Researcher: The residue that stands out at this site is an alanine at the end of a helix, ringed by other small side chains. It belongs to our target, a uroporphyrinogen decarboxylase family protein from Eubacterium callanderi.

The target sequence is: MPWPQPLDTLSDQLRSFSGISKDIRRCPDKVIAACEALLPVCLKAGVNPASSRYNRTFIPLHMAPYMREKDFLKFYWPTFKAYVEGLNAAGAGANLFVEEDWSRYLDYLNELPENTLMVFEYGDPKEIKAKVGSRHIVSGLYPIGLLKSGTEQACIDKAKELIDIFAPDGGYIFGFDKAILRLNDINPANLKAVFNFVHEYGIY

The binder is a nanobody, and it starts as: DVQLQESGGGLVQAGGSLRLSCAASGSVDDFLIMGWWRQAPGKEREFVARITSDGDTYLADSVKGRFTISIDSAENTLALQMNRLKPEDTAVYYCFAFDSRSYWGQGTQVTVSS

Here is the predicted structure of the unmutated complex.
Amino acid sequence: MPWPQPLDTLSDQLRSFSGISKDIRRCPDKVIAACEALLPVCLKAGVNPASSRYNRTFIPLHMAPYMREKDFLKFYWPTFKAYVEGLNAAGAGANLFVEEDWSRYLDYLNELPENTLMVFEYGDPKEIKAKVGSRHIVSGLYPIGLLKSGTEQACIDKAKELIDIFAPDGGYIFGFDKAILRLNDINPANLKAVFNFVHEYGIY
Amino acid sequence: DVQLQESGGGLVQAGGSLRLSCAASGSVDDFLIMGWWRQAPGKEREFVARITSDGDTYLADSVKGRFTISIDSAENTLALQMNRLKPEDTAVYYCFAFDSRSYWGQGTQVTVSS
């Protein structure tokens, strides 16, 4: 079962994003205390018996792109980092779904324990490779919208572009920017062409 | 500042048993997670076992069925009971604890001879 990190849990399940945005200004110490109180709850859920180095804990990341760096460092990062570190120390791995634009926070993501899986929805592939690619496992970024509206060659060219950027030195898993919820949301011929290309081109 | 100290390591024949202990300067009941990692010569540090504050345990596949992890609140220690030891269990064993920060012991050597 997915379990967000402490501030995202507070926002998603208790206060809403709008509420947290106000709380950061009005009662910052209460927000910090709430995240600290939520950390053990997140950890207990994340290190349950199904968690291991083979079954990474899925962590959706929501609020950070909408925060100023100063607020991210004060309210989001400390307990998020502690959560991933606790999972790692307990022998579990993290699988981060990095929603939206985290470009300005890539250096912080790189500080997380080695071999954290990071599935990106958005970002410049070369920048992501440069900042986190040597220490962590990167996936995502392939736009599923291209599978619906693109030509087969355009779909293959995009796959080749991403593989050429990420595959050198390892630590890359080919993947999409979003879940494919229905086959009608994509052209199946394009999907087949991309999978055939990826198998032939040889991902390492 | 929390300090962890391992004991109980040593030399043992294959098939034998050892019990490792980890003493904490604070109460073992205050940690969310405690556990053990090990590092064999020339290899990366490897997870062995963890126990959560509610008593749930998890052991790595390589030691499952042979090792048992437990907390003794009366003695304020974390323990690792290691049975049916194999030469590949030879390593420095590290205790760890986590409350929102990670704490690591200095390690204790376990050597399993053929």

How do they meet?

Modeller: All the structures and outcomes here are computed, with no experiment behind them. Numbering runs sequentially along each chain, without an antibody scheme. That alanine is target A90, touched by binder I33, F47 and R50. Binder W37 and F96 rest against its neighbour A89, while F98 covers target L43, A82, E85 and G86. Binder L32 meets target P40, and binder D54 forms a salt bridge with target K44.

Researcher: What happens with Y58→P + F98→Y?

Modeller: Predicted binding is greatly reduced, and the model finds no reliable placement for the nanobody. Binder Y58, in CDR2, only grazed the target's P49, S51 and S52, but proline could distort the backbone there. In CDR3, tyrosine adds a hydroxyl to a ring already lying against the target's helices. Either could be responsible.

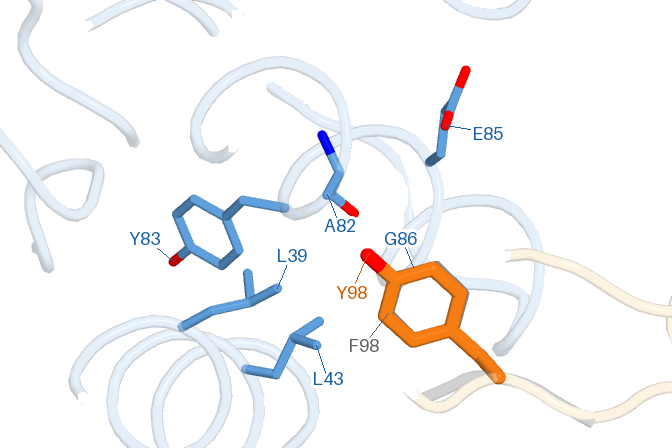
F98→Y is overlaid on the starting pose near target L43, A82, E85 and G86, with the old side chain gray, the new one orange and target residues blue. Only one of the repeated predictions is pictured each time, with dashes for its possible hydrogen bonds; some don't hold up in repeat predictions, and the text doesn't count them.

Researcher: And F96→W, at the base of CDR3?

Modeller: It is predicted to be neutral. The larger ring reaches target A90 as well as A89, and binder I33 and R50 gain contacts with target V47 and S51, respectively. Meanwhile binder F98 loses target A82 and E85, so gains and losses may cancel.

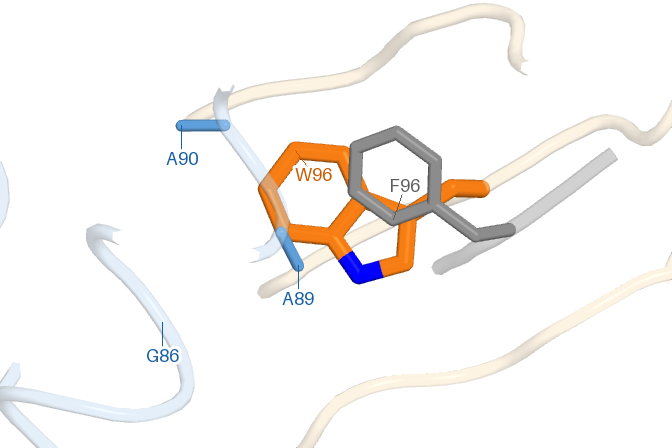
F96→W is shown with target G86, A89 and A90.

Researcher: How does Y58→F fare?

Modeller: Predicted binding is essentially unchanged. Both rings just brush the target loop at P49, S51 and S52, which suggests that the tyrosine hydroxyl contributes little in this pose.

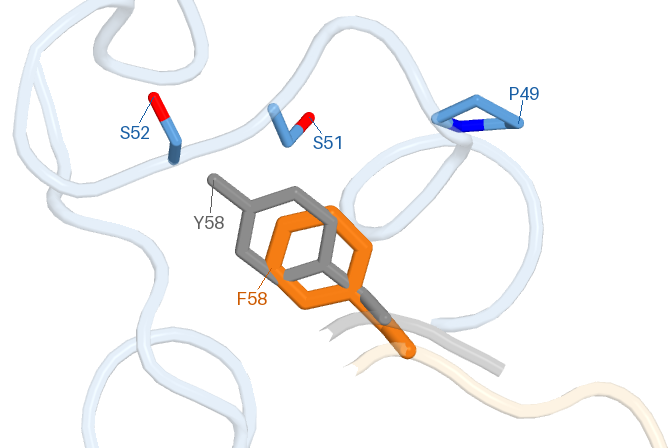
Y58→F is shown with target P49, S51 and S52.

Researcher: What about F96→Y?

Modeller: This candidate comes out about level in the prediction. Tyrosine rests on target A89 as phenylalanine does. Elsewhere, binder E44 comes near the like-charged target E114, with no evident net cost. The starting sequence is still the working design.

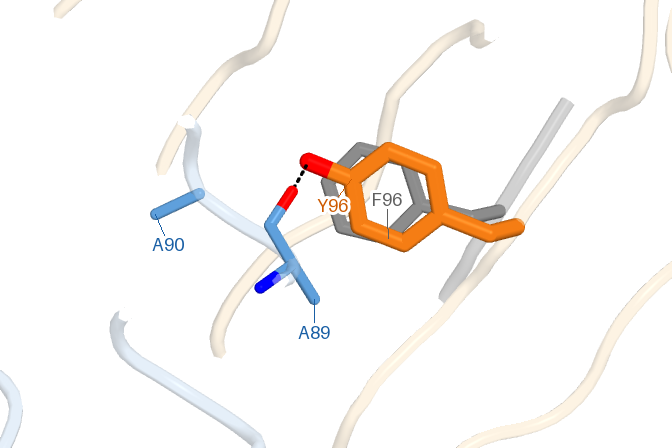
F96→Y is shown with target A89 and A90.

Researcher: What does R50→W + F98→R do?

Modeller: The modelled interaction gets much weaker, with no dependable pose. Binder R50, in CDR2, lay against target V47 and A90 and hydrogen-bonded to the backbone of N48 and A90. A rigid tryptophan is unlikely to reproduce those bonds, and arginine at 98 brings charge to a largely nonpolar patch. The pairing prevents us from dividing the blame.

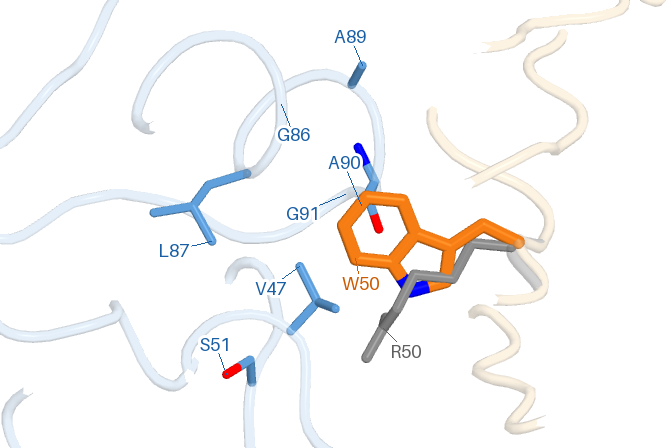
R50→W is overlaid on the starting pose near target V47, S51, A89, A90 and G91.

Researcher: How about D29→H + S100→R?

Modeller: Predicted binding is improved, and this becomes the working design. Binder position 29, in CDR1, has no lasting target contact with either residue. In CDR3, S100 only skimmed target L39 and A82, whereas arginine reaches the acidic E36, lying against it, forming a salt bridge and hydrogen-bonding to its backbone. That is the likelier source of the gain, though neither substitution is tested alone.

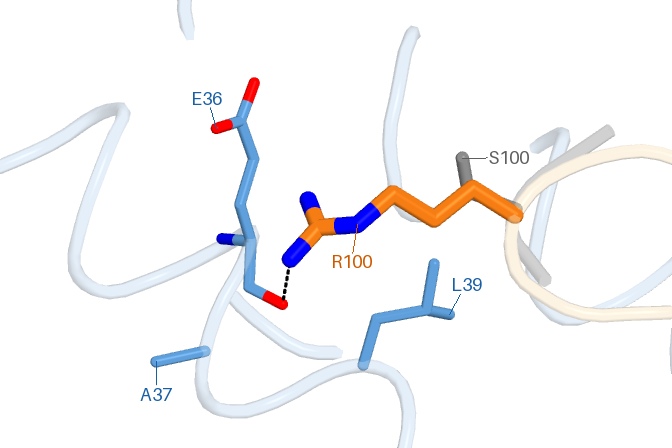
S100→R is shown with target E36, A37 and L39.

Researcher: On that background, what comes of R50→L + Y58→H?

Modeller: The pair is predicted to be strongly deleterious, and no convincing complex emerges. In the working design, binder R50 hydrogen-bonds to the backbone of target V47 and touches V47 and A90, while binder Y58 leans on target S52. Leucine keeps some nonpolar bulk but has no side-chain hydrogen-bond donor, which may matter. The smaller, more polar histidine could also contribute.

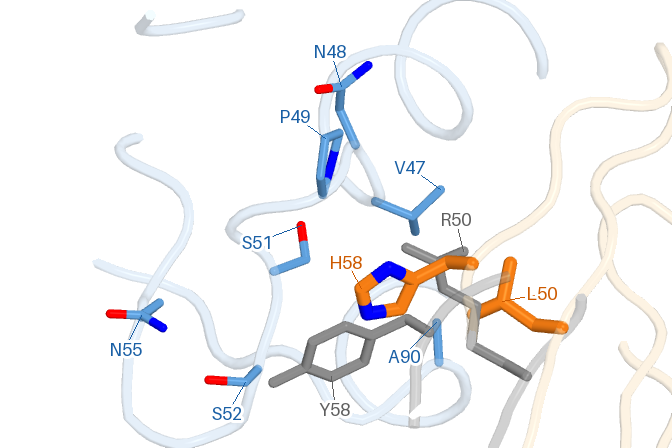
R50→L + Y58→H is shown with target V47, N48, P49, S51, S52 and A90.

Researcher: What is the effect of S102→T in CDR3?

Modeller: The modelled interaction gets much stronger, so threonine joins the working design. Serine lightly touched target A89, and threonine lightly touches E85 and A89. Those contacts do not explain so large a gain. The branched side chain might steady the loop while keeping a hydroxyl available, but that is conjecture.

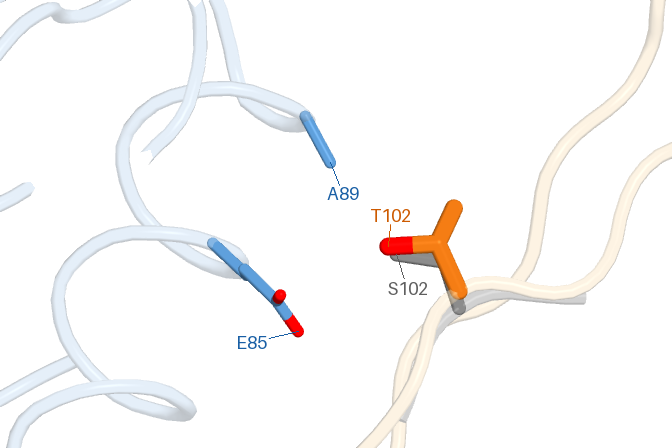
S102→T is shown with target E85 and A89.

Researcher: And S53→D in CDR2?

Modeller: There is no appreciable change in predicted binding. Serine had no stable contact, and aspartate makes a salt bridge with target K44. However, binder D54 loses its own bridge to that lysine, so the new acid seems simply to take over the job. We keep S53.

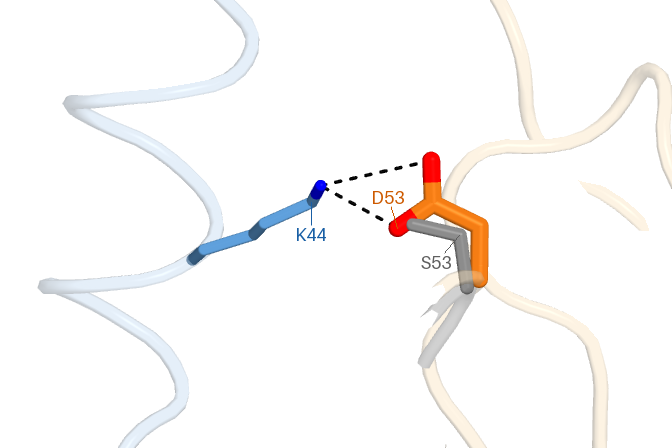
S53→D is shown with target K44.

Researcher: Where does F98→V land?

Modeller: It comes out ahead in the prediction and is carried forward. Valine keeps target L43 and G86 while giving up A82 and E85. Around it, binder I33 moves from target L43 to V47, binder R50 trades its backbone hydrogen bond with V47 for bonds with N48 and S51, and binder Y58 loses target P49. A smaller nonpolar side chain may let the nanobody settle more comfortably against the helices and the adjoining loop.

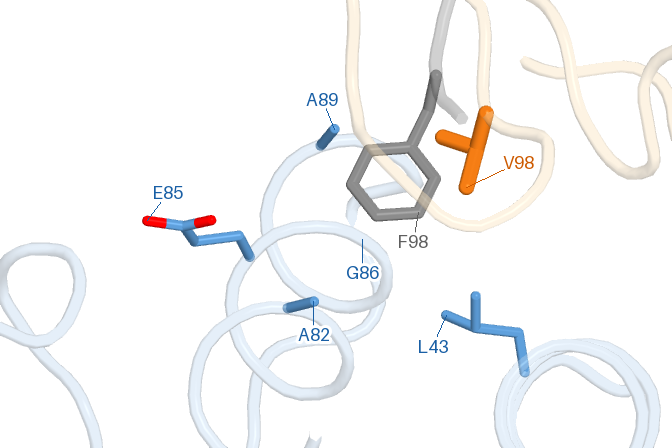
F98→V is shown with target L43, A82, E85, G86 and A89.

Researcher: What about R101→N, also in CDR3?

Modeller: The prediction is that it is neutral. In the working design, binder R101 forms a salt bridge with target E36 and lies against A82. Asparagine retains only a faint touch on A82, so that bridge appears dispensable here. The working design keeps its arginine.

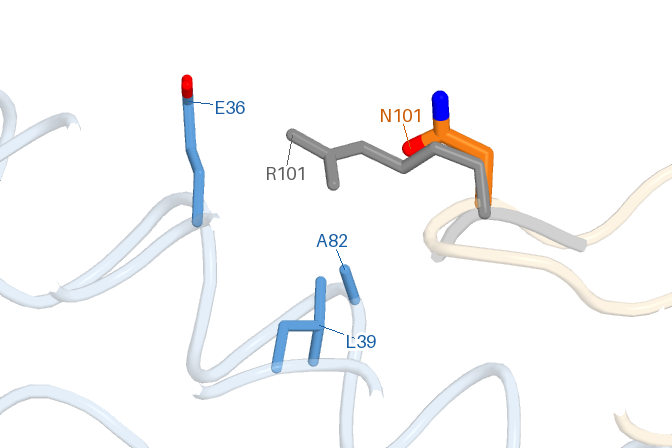
R101→N is shown with target E36, L39 and A82.

Researcher: How does R50→L + D54→S do?

Modeller: Predicted binding is sharply reduced, and the nanobody's position becomes uncertain. Binder R50 was hydrogen-bonding to the backbone of target N48, S51 and A90, and binder D54 was paired with target K44. Leucine cannot supply those bonds, and serine cannot supply the charge. Both candidates with L50 do badly, which casts suspicion on it, but each carries a second substitution.

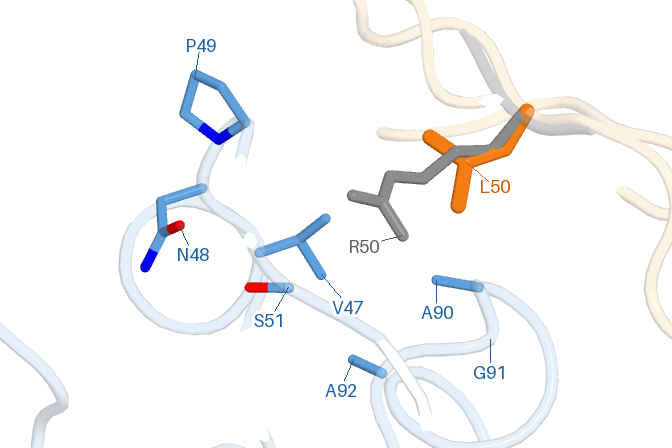
R50→L is overlaid on the working design's pose near target V47, N48, S51 and A90.

Researcher: And R50→Y + R100→L?

Modeller: This one falls far behind in the prediction. Tyrosine still touches target V47 and A90, but bonds to the backbone of V47 in place of N48, S51 and A90. Binder R100 by now lies along target L39 and P40, whereas leucine meets the charged E36. Binder I33 and F96 also lose target A90, and binder Y58 loses S52. The centre of the interface seems to loosen, though either substitution could play a part.

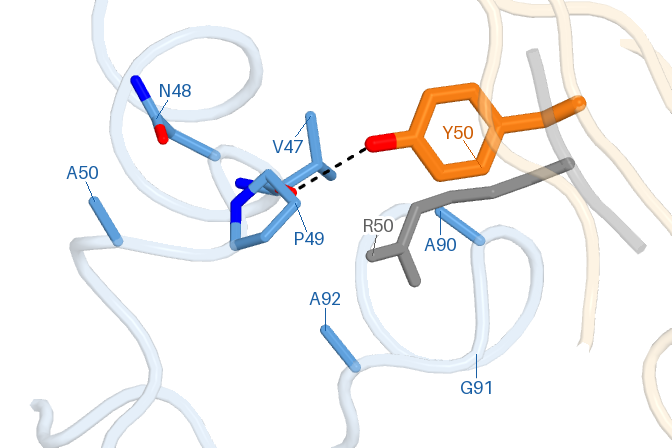
R50→Y is shown with target V47, N48, P49 and A90.

Researcher: What happens with D99→E + R100→Q?

Modeller: The modelled interaction stays about as strong, and the working design stands. Either acid at binder position 99 makes only glancing contact with target P40 and L43. Glutamine at 100 keeps P40, gives up L39 and hydrogen-bonds to the backbone of E36. A long polar side chain seems able to serve there without a positive charge, at least beside E99.

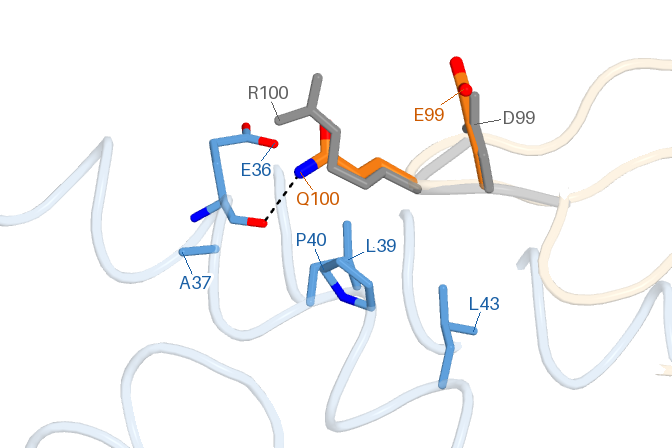
D99→E + R100→Q is shown with target E36, L39, P40 and L43.

Researcher: What about L32→F + T102→R?

Modeller: Together they are predicted to be highly deleterious. In CDR1, phenylalanine keeps leucine's contact with target P40 and extends to K44, while binder D54 loses its salt bridge to that lysine. Binder T102, which in the working design now hydrogen-bonds to the backbone of target G86, gives way to an arginine lying against E85 and A89 without that bond. Added bulk at either position may be displacing a useful polar contact.

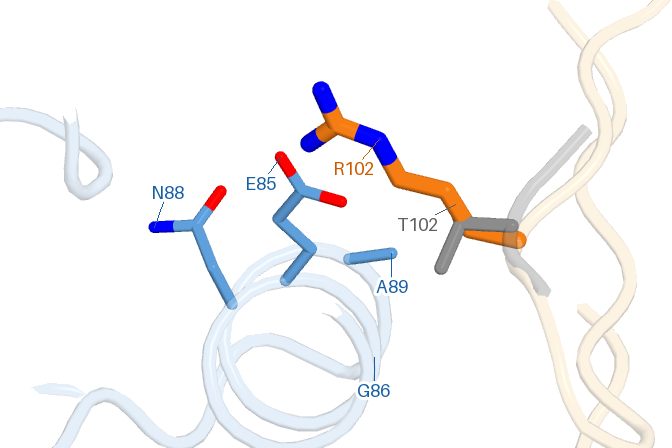
T102→R is shown with target E85, G86, N88 and A89.

Researcher: And F96→W + R101→S?

Modeller: Predicted binding is reduced by a wide margin. Tryptophan touches target A89 and A90, as phenylalanine now does, while serine loses arginine's hold on target E36 and A82. Yet F96→W was neutral in the starting design, and R101→N lost the same salt bridge harmlessly. The contacts leave this unresolved: serine may be too short, tryptophan may fit the newer background less well, or the two may interact.

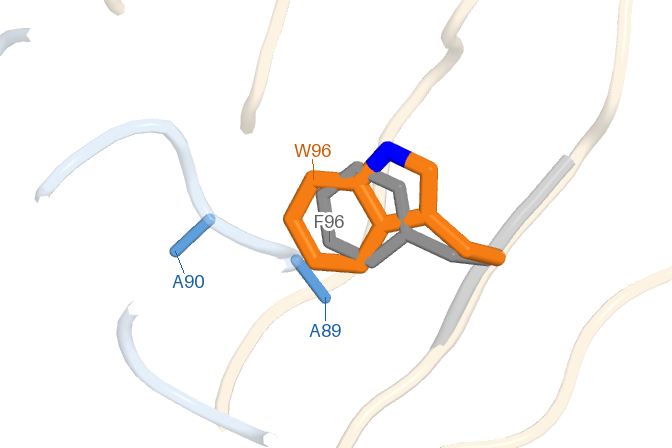
F96→W is shown with target A89 and A90.

Researcher: Which design is best overall?

Modeller: It is the one carrying D29→H + F98→V + S100→R + S102→T. Its predicted binding is greatly improved over the start, and its interface is modelled with confidence.

Its sequence is: DVQLQESGGGLVQAGGSLRLSCAASGSVHDFLIMGWWRQAPGKEREFVARITSDGDTYLADSVKGRFTISIDSAENTLALQMNRLKPEDTAVYYCFAVDRRTYWGQGTQVTVSS

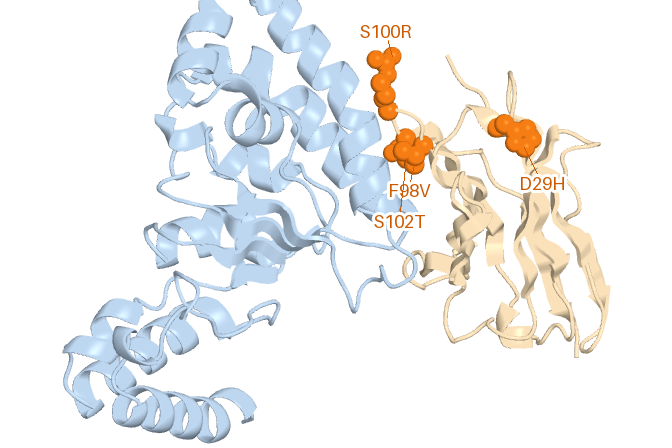
The final complex shows the target in pale blue, the binder in pale orange and the side chains that differ from the start as orange spheres.

Researcher: So what does this target want from a binder?

Modeller: The predictions favour nonpolar cover over target A89 and A90, supplied by binder I33, W37, F47, F96 and W104, along with hydrogen bonds to exposed backbone. Binder R50 bonds to target N48, S51 and A90, W37 to A89, and T102 to G86. Every candidate replacing R50 fares much worse in the model, though always with another substitution present, so arginine is the prudent choice.

In CDR3, they favour compact valine over phenylalanine at 98, facing target L43 and G86, and threonine over serine at 102. Position 96 accepts several aromatics in the starting background, and 100 suits a long polar residue near target E36, L39 and P40. At the edges, they support keeping binder L32 on target P40, an aromatic ring at binder 58 and an acid within reach of target K44, where a second acid adds no predicted benefit.

They argue against adding bulk at binder 32 and 102 together, pairing P58 with Y98, or combining W96 with S101, even though related single substitutions at 96 and 101 look harmless.